Biochemist: The surface our nanobody covers belongs to a bacterial winged helix DNA-binding domain-containing protein. It is a stretch of strands rich in greasy side chains, edged by helices and loops that carry polar and charged ones. Here are the two chains, each numbered straight through from its first residue.
Target: MSNKEDIQFDYKELDDVIHARIRLAIMTILLTRGQTDFKTLKLKTNTTDGNLSTHLRKLENAKYIIVEKSFLNRKPITIYFVSDIGKKAYAIYLKRLEDLVSLNI
Starting nanobody: EVQLVESGGGLVQPGGSLRLSCTASGMTLSKNLVGWYRQAPGNQRELAATILGSGNIYYADSVKGRFTISRDKNTVYLQMNSLKPEDTAVYYCHLRVFRDTGGYTEYWGQGTQVTVSS

Here is the predicted structure of the unmutated complex.
């Protein structure tokens, strides 16, 4: 009995929104830690403000994260977390990546 | 149902210390915004300290350096050192749960009295 599918690798099955090192890191941090602010994301990703902001916008435009602007003691705060759509996309991405690394080359 | 129960309040002399605890029933606190507000008689409720799901912490300027917020799975703590008469207030545990569809729901405890007096 064959325990492996004979599948040609198709890179297009990897979600190209998630398949970028910083966007993968952002998604992973948010899923692990929950609601997170910009300062914490910058520290954890070790990147610049502009680069982080650009990639957060790409994730938001894909509907994978929620950007919630609110107030804490009358001071504005911005909170980032993964949407239900993003959770599903991340799970699919991980499954496709697992399939890829299980190929017997 | 989410319920928040505070404990640890009491009467203390100026310069003393107290440790407040707030235990959540029916959920974990580790991924949510949780913290402490306080209200002195005749005043509006104000933030003392809060901690995000990520672990990032916010303090009011009036308590910075004297108060320390921390948490574990189901409990948030407020260590209050170098207490002053102006710290006298009812301290409320606060939880904010953000929804995947946007917005949030807030929960409050019943409050615990802290009195700093000689």

Structural biologist: Keep in mind that the structures and the verdicts on binding are all computed, with no experiment behind them. In the starting model, all three CDRs and part of the framework meet the target.

Biochemist: Round one changes two residues. CDR1 Leu33 has no steady contact with the target. CDR2 Ser54 uses its backbone to hydrogen-bond target Arg33 and Gln35, and packs on Thr36. Does Leu33 to Arg with Ser54 to Asp favour binding or disfavour it?

Structural biologist: Disfavours it, strongly, by prediction. The model can no longer place the binder with confidence, so there are no new contacts to read. Both mutations bring charge into the interface, which may be the trouble, but the pair can't be separated. The start remains the best design so far.

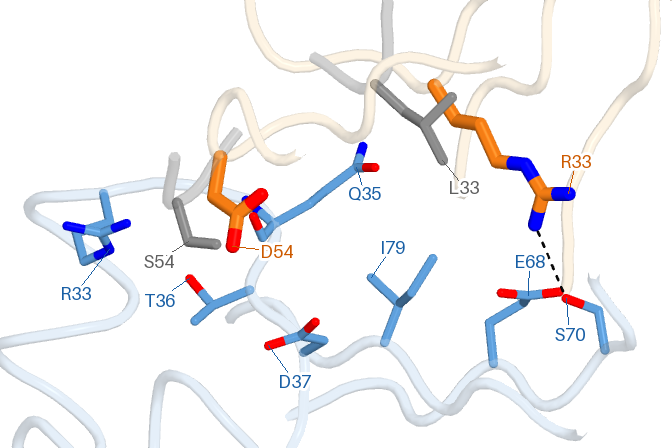
Binder mutations Ser54 to Asp and Leu33 to Arg, old side chains gray and new ones orange, near target residues Arg33, Gln35, Thr36 and Asp37 in blue. The close-ups each come from a single predicted structure, whose polar contacts are dashed; the discussion ignores those that don't recur across predictions.

Biochemist: On to CDR3, where Phe98 packs on target Gln35, Glu68, Ile79 and Phe81. What happens to binding of the target when the binder carries Phe98 to Tyr?

Structural biologist: Binding probably improves. Tyr98 keeps all four packing partners and adds a hydrogen bond to target Ser70. The likely reason is that tyrosine is still aromatic but also has a hydroxyl to offer a polar neighbour. Tyr98 is carried forward.

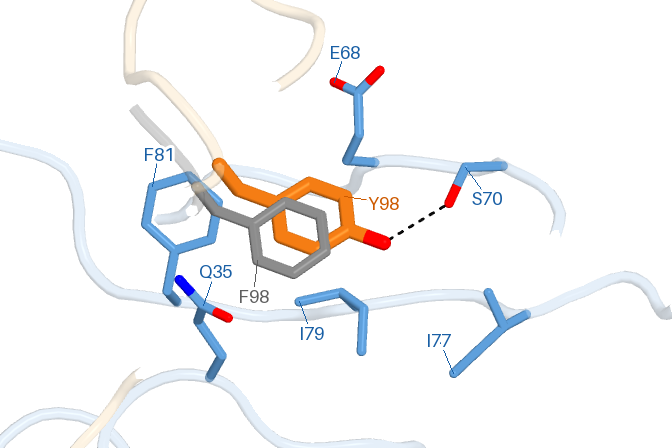
Binder mutation Phe98 to Tyr, with target residues Gln35, Glu68, Ser70, Ile79 and Phe81.

Biochemist: Two CDR3 neighbours come next. Arg96 hydrogen-bonds target Ser70 and the backbone of Phe71 through its side chain, while Val97 only grazes Gln35. Say we engineered Arg96 to Gly and Val97 to Leu into the binder. Gain, loss, or no real change in binding?

Structural biologist: A large loss, the predictions say, with no dependable pose left. Glycine has no side chain to replace arginine's hydrogen bonds, which may matter, though Leu97 came along too. Both are dropped.

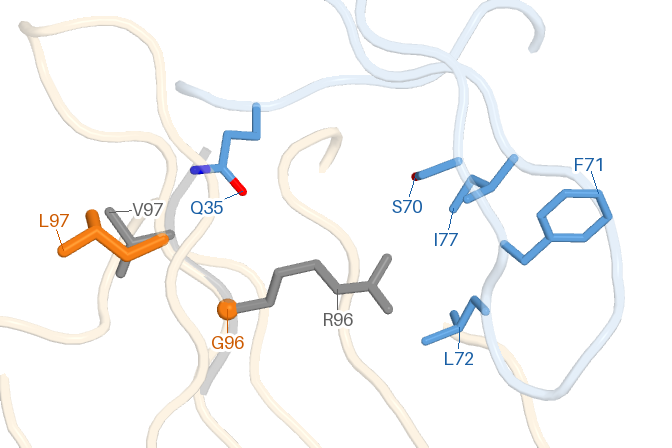
Binder mutations Arg96 to Gly and Val97 to Leu, laid onto the earlier design's pose, with target residues Gln35, Ser70, Phe71 and Leu72.

Biochemist: Arg96 changes again, this time to Ala, together with Lys31 to Asn in CDR1. The Lys31 side chain hydrogen-bonds the backbone of target Leu31; the residue also packs on Gly34 and pairs backbone to backbone with Gln35. Does this double mutation strengthen or weaken the complex with the target?

Structural biologist: It's expected to weaken it badly, and again the binder has no trustworthy placement. Alanine can't make arginine's polar contacts, and asparagine is shorter than lysine and uncharged. Either could be responsible. The best design so far keeps Lys31 and Arg96.

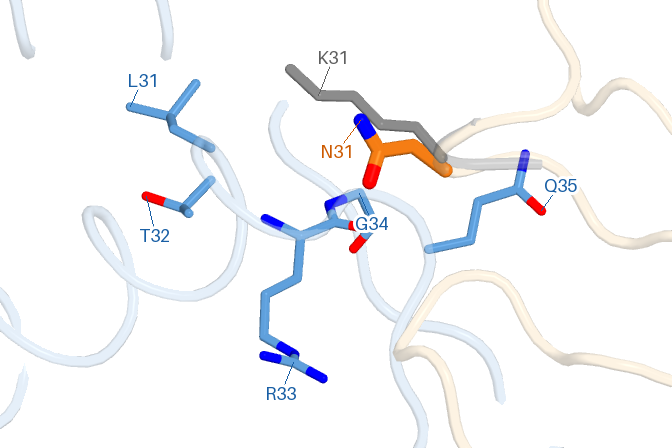
Binder mutation Lys31 to Asn, laid onto the earlier design's pose, with target residues Leu31, Thr32, Arg33, Gly34 and Gln35.

Biochemist: Ser54 still sits against target Thr36, with backbone hydrogen bonds to Arg33 and Gln35. Assess whether the variant with Ser54 to Trp and Arg96 to Tyr is likely to gain or lose affinity for the target.

Structural biologist: Likely to lose affinity, and by a wide margin. No reliable contacts survive in the model. Tryptophan may simply be too bulky where serine sat close to the target, but Arg96 has gone as well, so the blame is shared. Neither mutation stays.

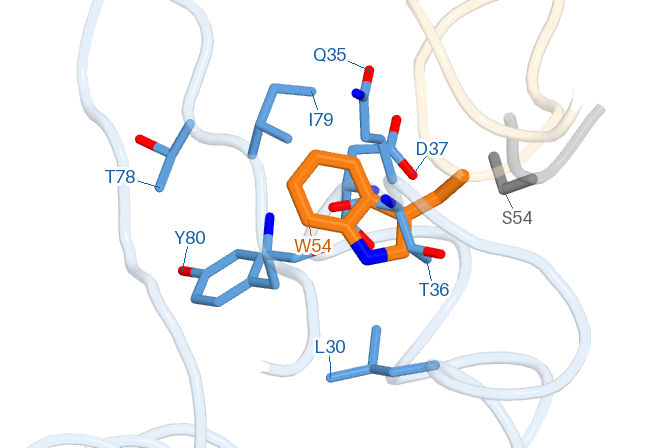
Binder mutation Ser54 to Trp, laid onto the earlier design's pose, with target residues Gln35, Thr36, Asp37 and Ile79.

Biochemist: Now CDR3 Asp100. It packs on target Ser83 and its side chain hydrogen-bonds the backbone of Asp84, yet its negative charge lies close to that of Asp84. Does Asp100 to Arg favour binding or disfavour it?

Structural biologist: Disfavours it, according to the predictions, though the binder keeps its place. Arg100 does form a salt bridge with target Asp84, but it also comes near Lys87, a like charge that may offset the benefit. Elsewhere, hydrogen bonds to target Gln35, Arg74 and Arg33 disappear. Asp100 stays.

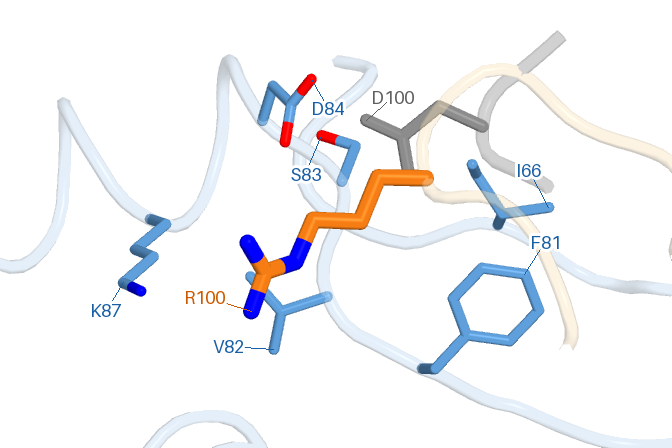
Binder mutation Asp100 to Arg, with target residues Ser83, Asp84 and Lys87.

Biochemist: CDR2 Asn56 hydrogen-bonds target Asp37. What happens to binding of the target when the binder carries Asn56 to Gly?

Structural biologist: Binding probably improves. Gly56 merely comes near target Thr36 and Thr40, and several hydrogen bonds are lost, while binder Leu52 now packs on Thr36. The listed contacts don't really explain the gain. Gly56 joins the best design so far.

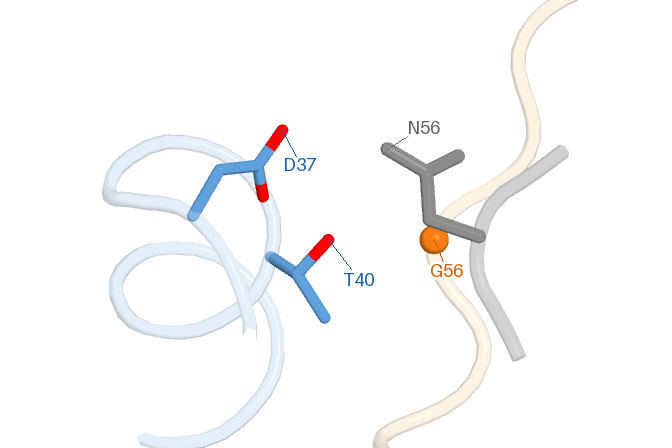
Binder mutation Asn56 to Gly, with target residues Asp37 and Thr40.

Biochemist: CDR2 Thr50 packs on target Leu72, and Arg96 holds the backbone of Phe71 with its side chain. Say we engineered Thr50 to Tyr and Arg96 to Val into the binder. Gain, loss, or no real change in binding?

Structural biologist: Loss, and a large one by prediction; the modelled pose can't be trusted. Valine has no polar group to take over from Arg96, a plausible cause, but Tyr50 is also much larger than threonine. Both are set aside.

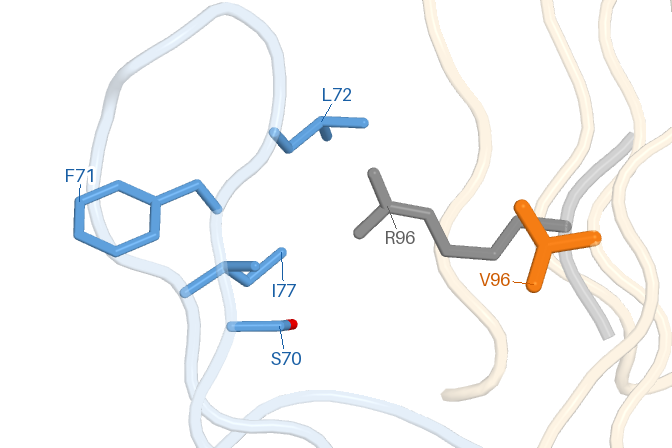
Binder mutation Arg96 to Val, laid onto the earlier design's pose, with target residues Ser70, Phe71 and Leu72.

Biochemist: Leu52, also in CDR2, packs on target Thr36, Asp37 and Ile79. Does Leu52 to Val strengthen or weaken the complex with the target?

Structural biologist: It's predicted to weaken it. Val52 reaches only target Thr36, probably because it is the smaller side chain. Ser54 also loses a backbone hydrogen bond with Arg33, and Asp100 its packing on Asp84. Leu52 stays in place.

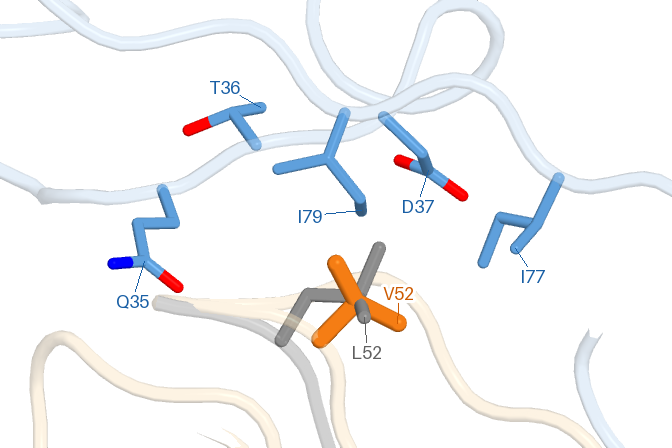
Binder mutation Leu52 to Val, with target residues Thr36, Asp37 and Ile79.

Biochemist: Arg96 to Tyr returns, this time by itself. The arginine still hydrogen-bonds the backbone of target Phe71. Assess whether the variant is likely to gain or lose affinity for the target.

Structural biologist: Likely to lose affinity, heavily. The confident pose vanishes with this one mutation. Tyrosine is polar at its tip, but it lacks arginine's charge and long flexible chain, so it may be unable to stand in. Arg96 is kept.

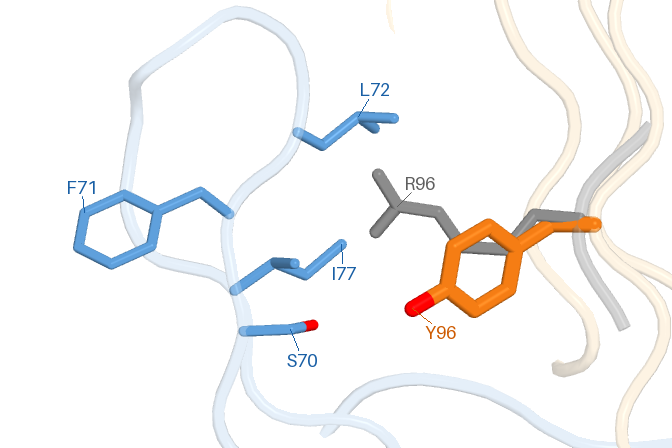
Binder mutation Arg96 to Tyr, laid onto the earlier design's pose, with target residues Ser70, Phe71 and Leu72.

Biochemist: Next, a CDR3 pair. Tyr98 packs on target Gln35, Glu68, Ile79 and Phe81 and hydrogen-bonds Ser70; Asp100 lies against Ser83 and Asp84. Does Tyr98 to Met with Asp100 to Lys favour binding or disfavour it?

Structural biologist: Strongly disfavours it, the predictions suggest. Met98 packs only on target Gln35 and Phe81, and the bond to Ser70 is gone. Lys100 gains a salt bridge with Asp84. Losing the aromatic ring and hydroxyl probably costs more than that bridge returns, but the two weren't tested apart. Neither is adopted.

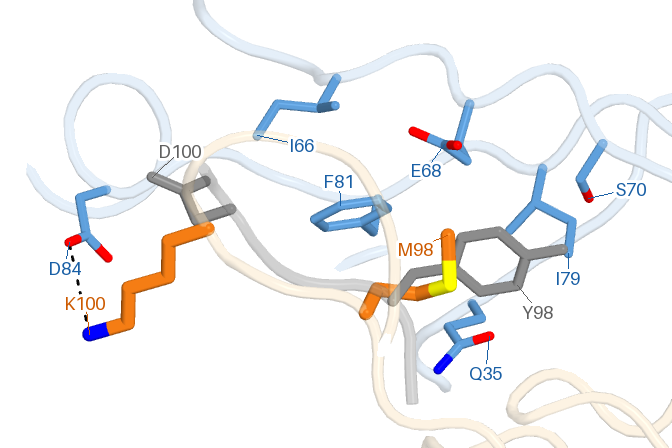
Binder mutations Tyr98 to Met and Asp100 to Lys, with target residues Gln35, Glu68, Ser70, Phe81 and Asp84.

Biochemist: Tyr98 changes again, to Asn, alongside Gly53 to Thr in CDR2. Gly53 pairs with target Gln35, backbone to backbone. What happens to binding of the target when the binder carries both?

Structural biologist: Binding probably deteriorates sharply, with no credible pose. Asparagine is small and not aromatic, a poor match for the greasy patch under Tyr98, though Thr53 may contribute. The best design so far is unchanged.

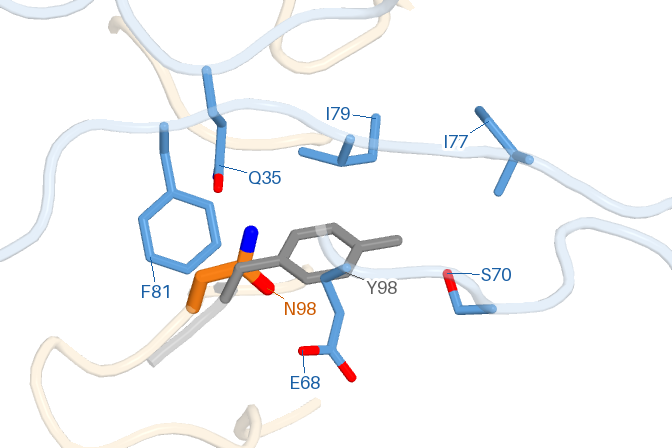
Binder mutation Tyr98 to Asn, laid onto the earlier design's pose, with target residues Gln35, Glu68, Ser70, Ile79 and Phe81.

Biochemist: In CDR1, Asn32 hydrogen-bonds target Gln35. Say we engineered Asn32 to Ser into the binder. Gain, loss, or no real change in binding?

Structural biologist: A large loss is predicted. Ser32 hardly meets target Gln35, and Tyr98 gives up its hydrogen bond to Ser70. Yet other hydrogen bonds appear, to Arg74, Gln35 and Ser70, so the contacts don't clearly account for so steep a fall. Asn32 remains.

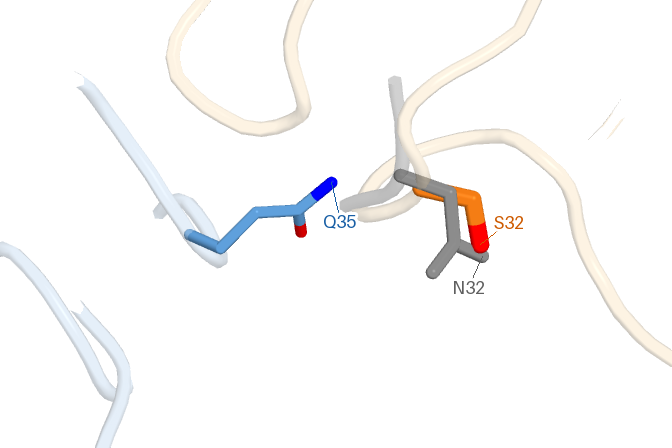
Binder mutation Asn32 to Ser, with target residue Gln35.

Biochemist: Ser54 to Gly is paired with Asp100 to Gln. Ser54 pairs with target Arg33 through its backbone, hydrogen-bonds the backbone of Gly34 through its side chain, and packs on Thr36 and Lys44. Asp100 is still beside Asp84. Does the pair strengthen or weaken the complex with the target?

Structural biologist: It's predicted to strengthen it. Gln100 packs on target Ile66, Ser83 and Asp84, and its side chain hydrogen-bonds the backbone of Val82 and Asp84. Gly54 now pairs with Gln35 instead. Removing a negative charge near Asp84 may help, though the gain belongs to the pair. Both carry forward.

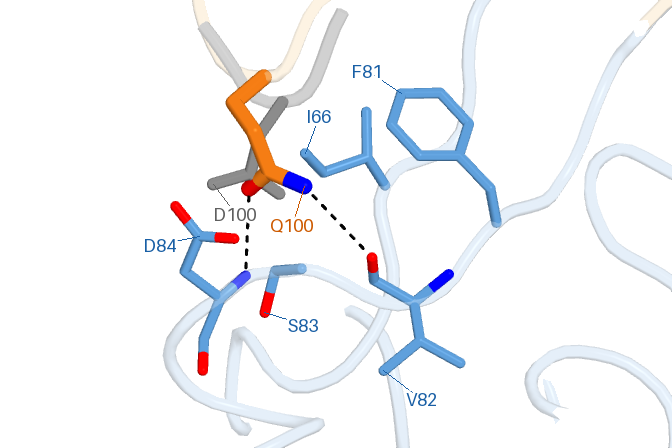
Binder mutation Asp100 to Gln, with target residues Ile66, Val82, Ser83 and Asp84.

Biochemist: Arg96, still bonded to the backbone of target Phe71, is changed alone to Leu. Assess whether this variant is likely to gain or lose affinity for the target.

Structural biologist: Likely to lose affinity, and severely, with the placement no longer dependable. Leucine is greasy and can't hydrogen-bond through its side chain, which fits the drop. Arg96 stays.

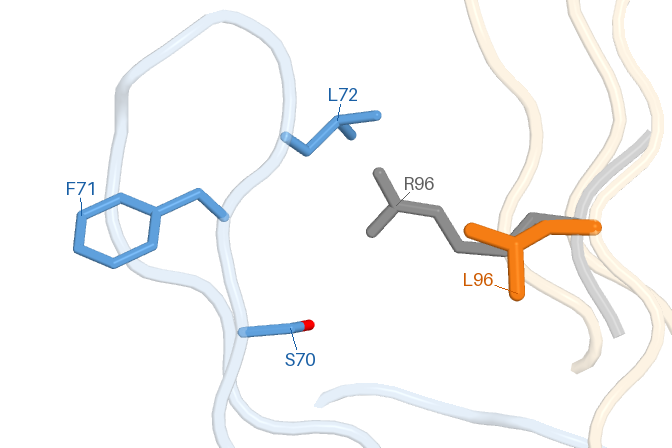
Binder mutation Arg96 to Leu, laid onto the earlier design's pose, with target residues Ser70, Phe71 and Leu72.

Biochemist: Back in CDR2, Gly53 pairs with the backbone of target Gln35, and Tyr58 hydrogen-bonds Asp37 while packing on Leu72 and Ile77. Does Gly53 to Leu with Tyr58 to Trp favour binding or disfavour it?

Structural biologist: Disfavours it by a wide margin, on the computed evidence, and no firm pose remains. Leu53 may be too bulky so close to the target's backbone, but Trp58 also removes tyrosine's hydroxyl. The round can't say which matters more, and both are rejected.

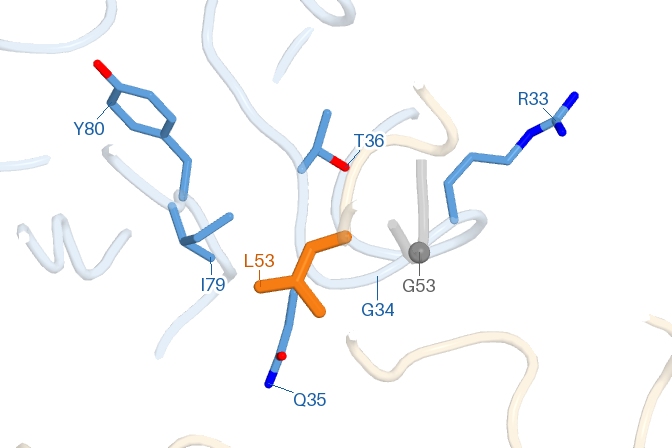
Binder mutation Gly53 to Leu, laid onto the earlier design's pose, with target residues Arg33, Gly34, Gln35 and Thr36.

Biochemist: Leu52 still packs on target Thr36, Asp37 and Ile79. What happens to binding of the target when the binder carries Leu52 to Gln?

Structural biologist: Binding probably deteriorates a great deal, and the model loses its grip on the pose. Glutamine is about leucine's size but polar, so it is probably ill suited to packing near Ile79. Leu52 holds its position.

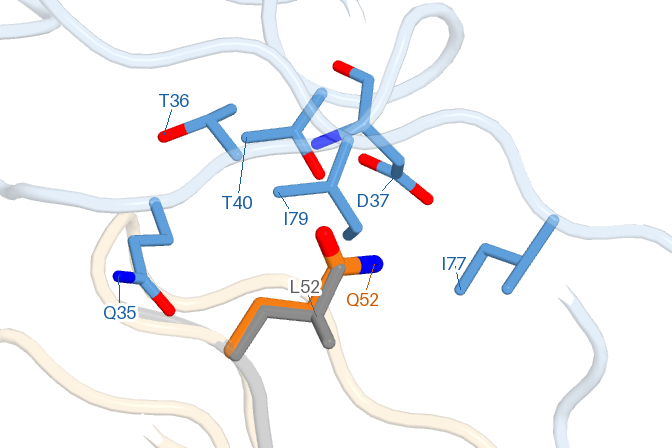
Binder mutation Leu52 to Gln, laid onto the earlier design's pose, with target residues Thr36, Asp37, Ile77 and Ile79.

Biochemist: Two prolines now, Gly54 to Pro and Gln100 to Pro. Gly54 pairs with the backbone of target Gln35; Gln100 packs on Ile66, Ser83 and Asp84 and bonds the backbone of Val82 and Asp84. Gain, loss, or no real change in binding?

Structural biologist: Loss, predicted to be large. Pro54 packs on target Arg33 and Thr36 but loses the pairing with Gln35, and Pro100 makes only glancing contacts. Proline lacks glutamine's polar side chain and has no backbone NH, a likely handicap at both sites. Neither goes forward.

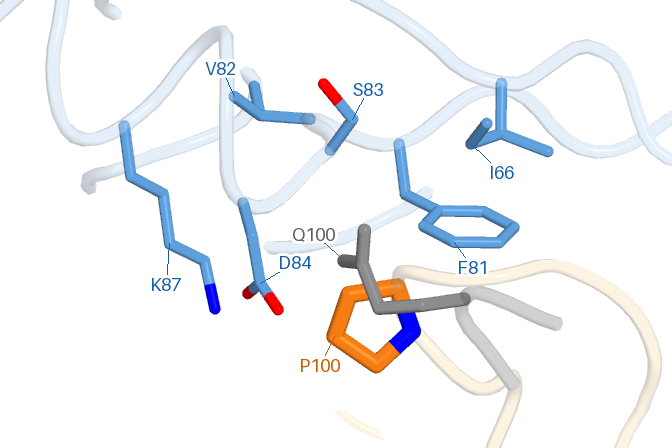
Binder mutation Gln100 to Pro, with target residues Ile66, Val82, Ser83, Asp84 and Lys87.

Biochemist: Asn32 to Gly comes with Leu52 to Val. In the best design so far, Asn32 only skims target Gln35, while Leu52 packs on Thr36, Asp37 and Ile79. Does this pair strengthen or weaken the complex with the target?

Structural biologist: It's predicted to strengthen it. Val52 keeps only target Thr36, but binder Leu33 now packs on Ile79, and Gly53 and Gly54 gain backbone hydrogen bonds to Thr36 and Arg33. Lys31 loses its contacts. Perhaps the smaller side chains let the loops settle differently, but credit goes to the pair. Both are kept.

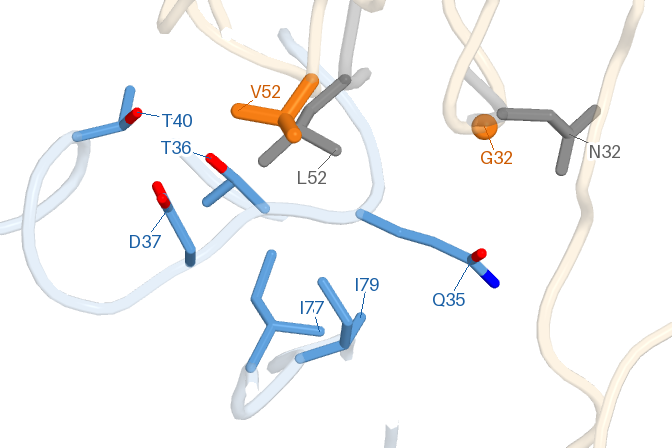
Binder mutations Leu52 to Val and Asn32 to Gly, with target residues Gln35, Thr36, Asp37 and Ile79.

Biochemist: So which design finishes on top?

Structural biologist: This last one, predicted to be far better than the start. It carries Gly32, Val52, Gly54, Gly56, Tyr98 and Gln100.
Final nanobody: EVQLVESGGGLVQPGGSLRLSCTASGMTLSKGLVGWYRQAPGNQRELAATIVGGGGIYYADSVKGRFTISRDKNTVYLQMNSLKPEDTAVYYCHLRVYRQTGGYTEYWGQGTQVTVSS

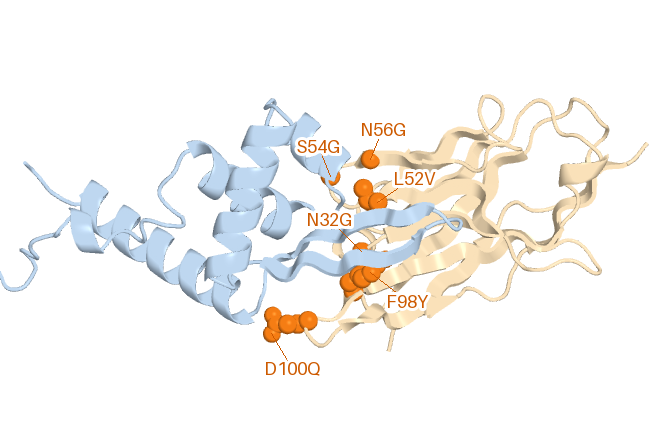
The whole final complex, target pale blue and binder pale orange, with the side chains that differ from the start as orange spheres.

Biochemist: What does this target want from a binder, then?

Structural biologist: The predictions favour arginine at 96, reaching the backbone of target Phe71. Tyr and Leu each fail there alone, and Gly, Ala and Val fail in company. At 98 they favour an aromatic residue with a hydroxyl, to cover Gln35, Glu68, Ile79 and Phe81 and reach Ser70; Phe ranks lower, and Met and Asn fail alongside other mutations.

Beside target Asp84, position 100 seems to suit a neutral, polar glutamine. Arg is worse despite its salt bridge, while Lys and Pro appear only in failed pairs. Position 52 should stay greasy: Gln fails alone, and Val loses ground alone yet succeeds with Gly32. Position 32 is equally dependent on context, since Ser fails alone.

Where CDR2 runs close to target Arg33, Gln35 and Thr36, small residues look safest. Gly56 helps by itself and Gly54 arrives in a winning pair, whereas bulk at 53, or Asp, Trp or Pro at 54, appears only in losing pairs. Tyr58, bonded to target Asp37, is worth keeping, though its one replacement was never isolated. Above all, avoid giving up Arg96 or the aromatic ring at 98 for a new contact elsewhere.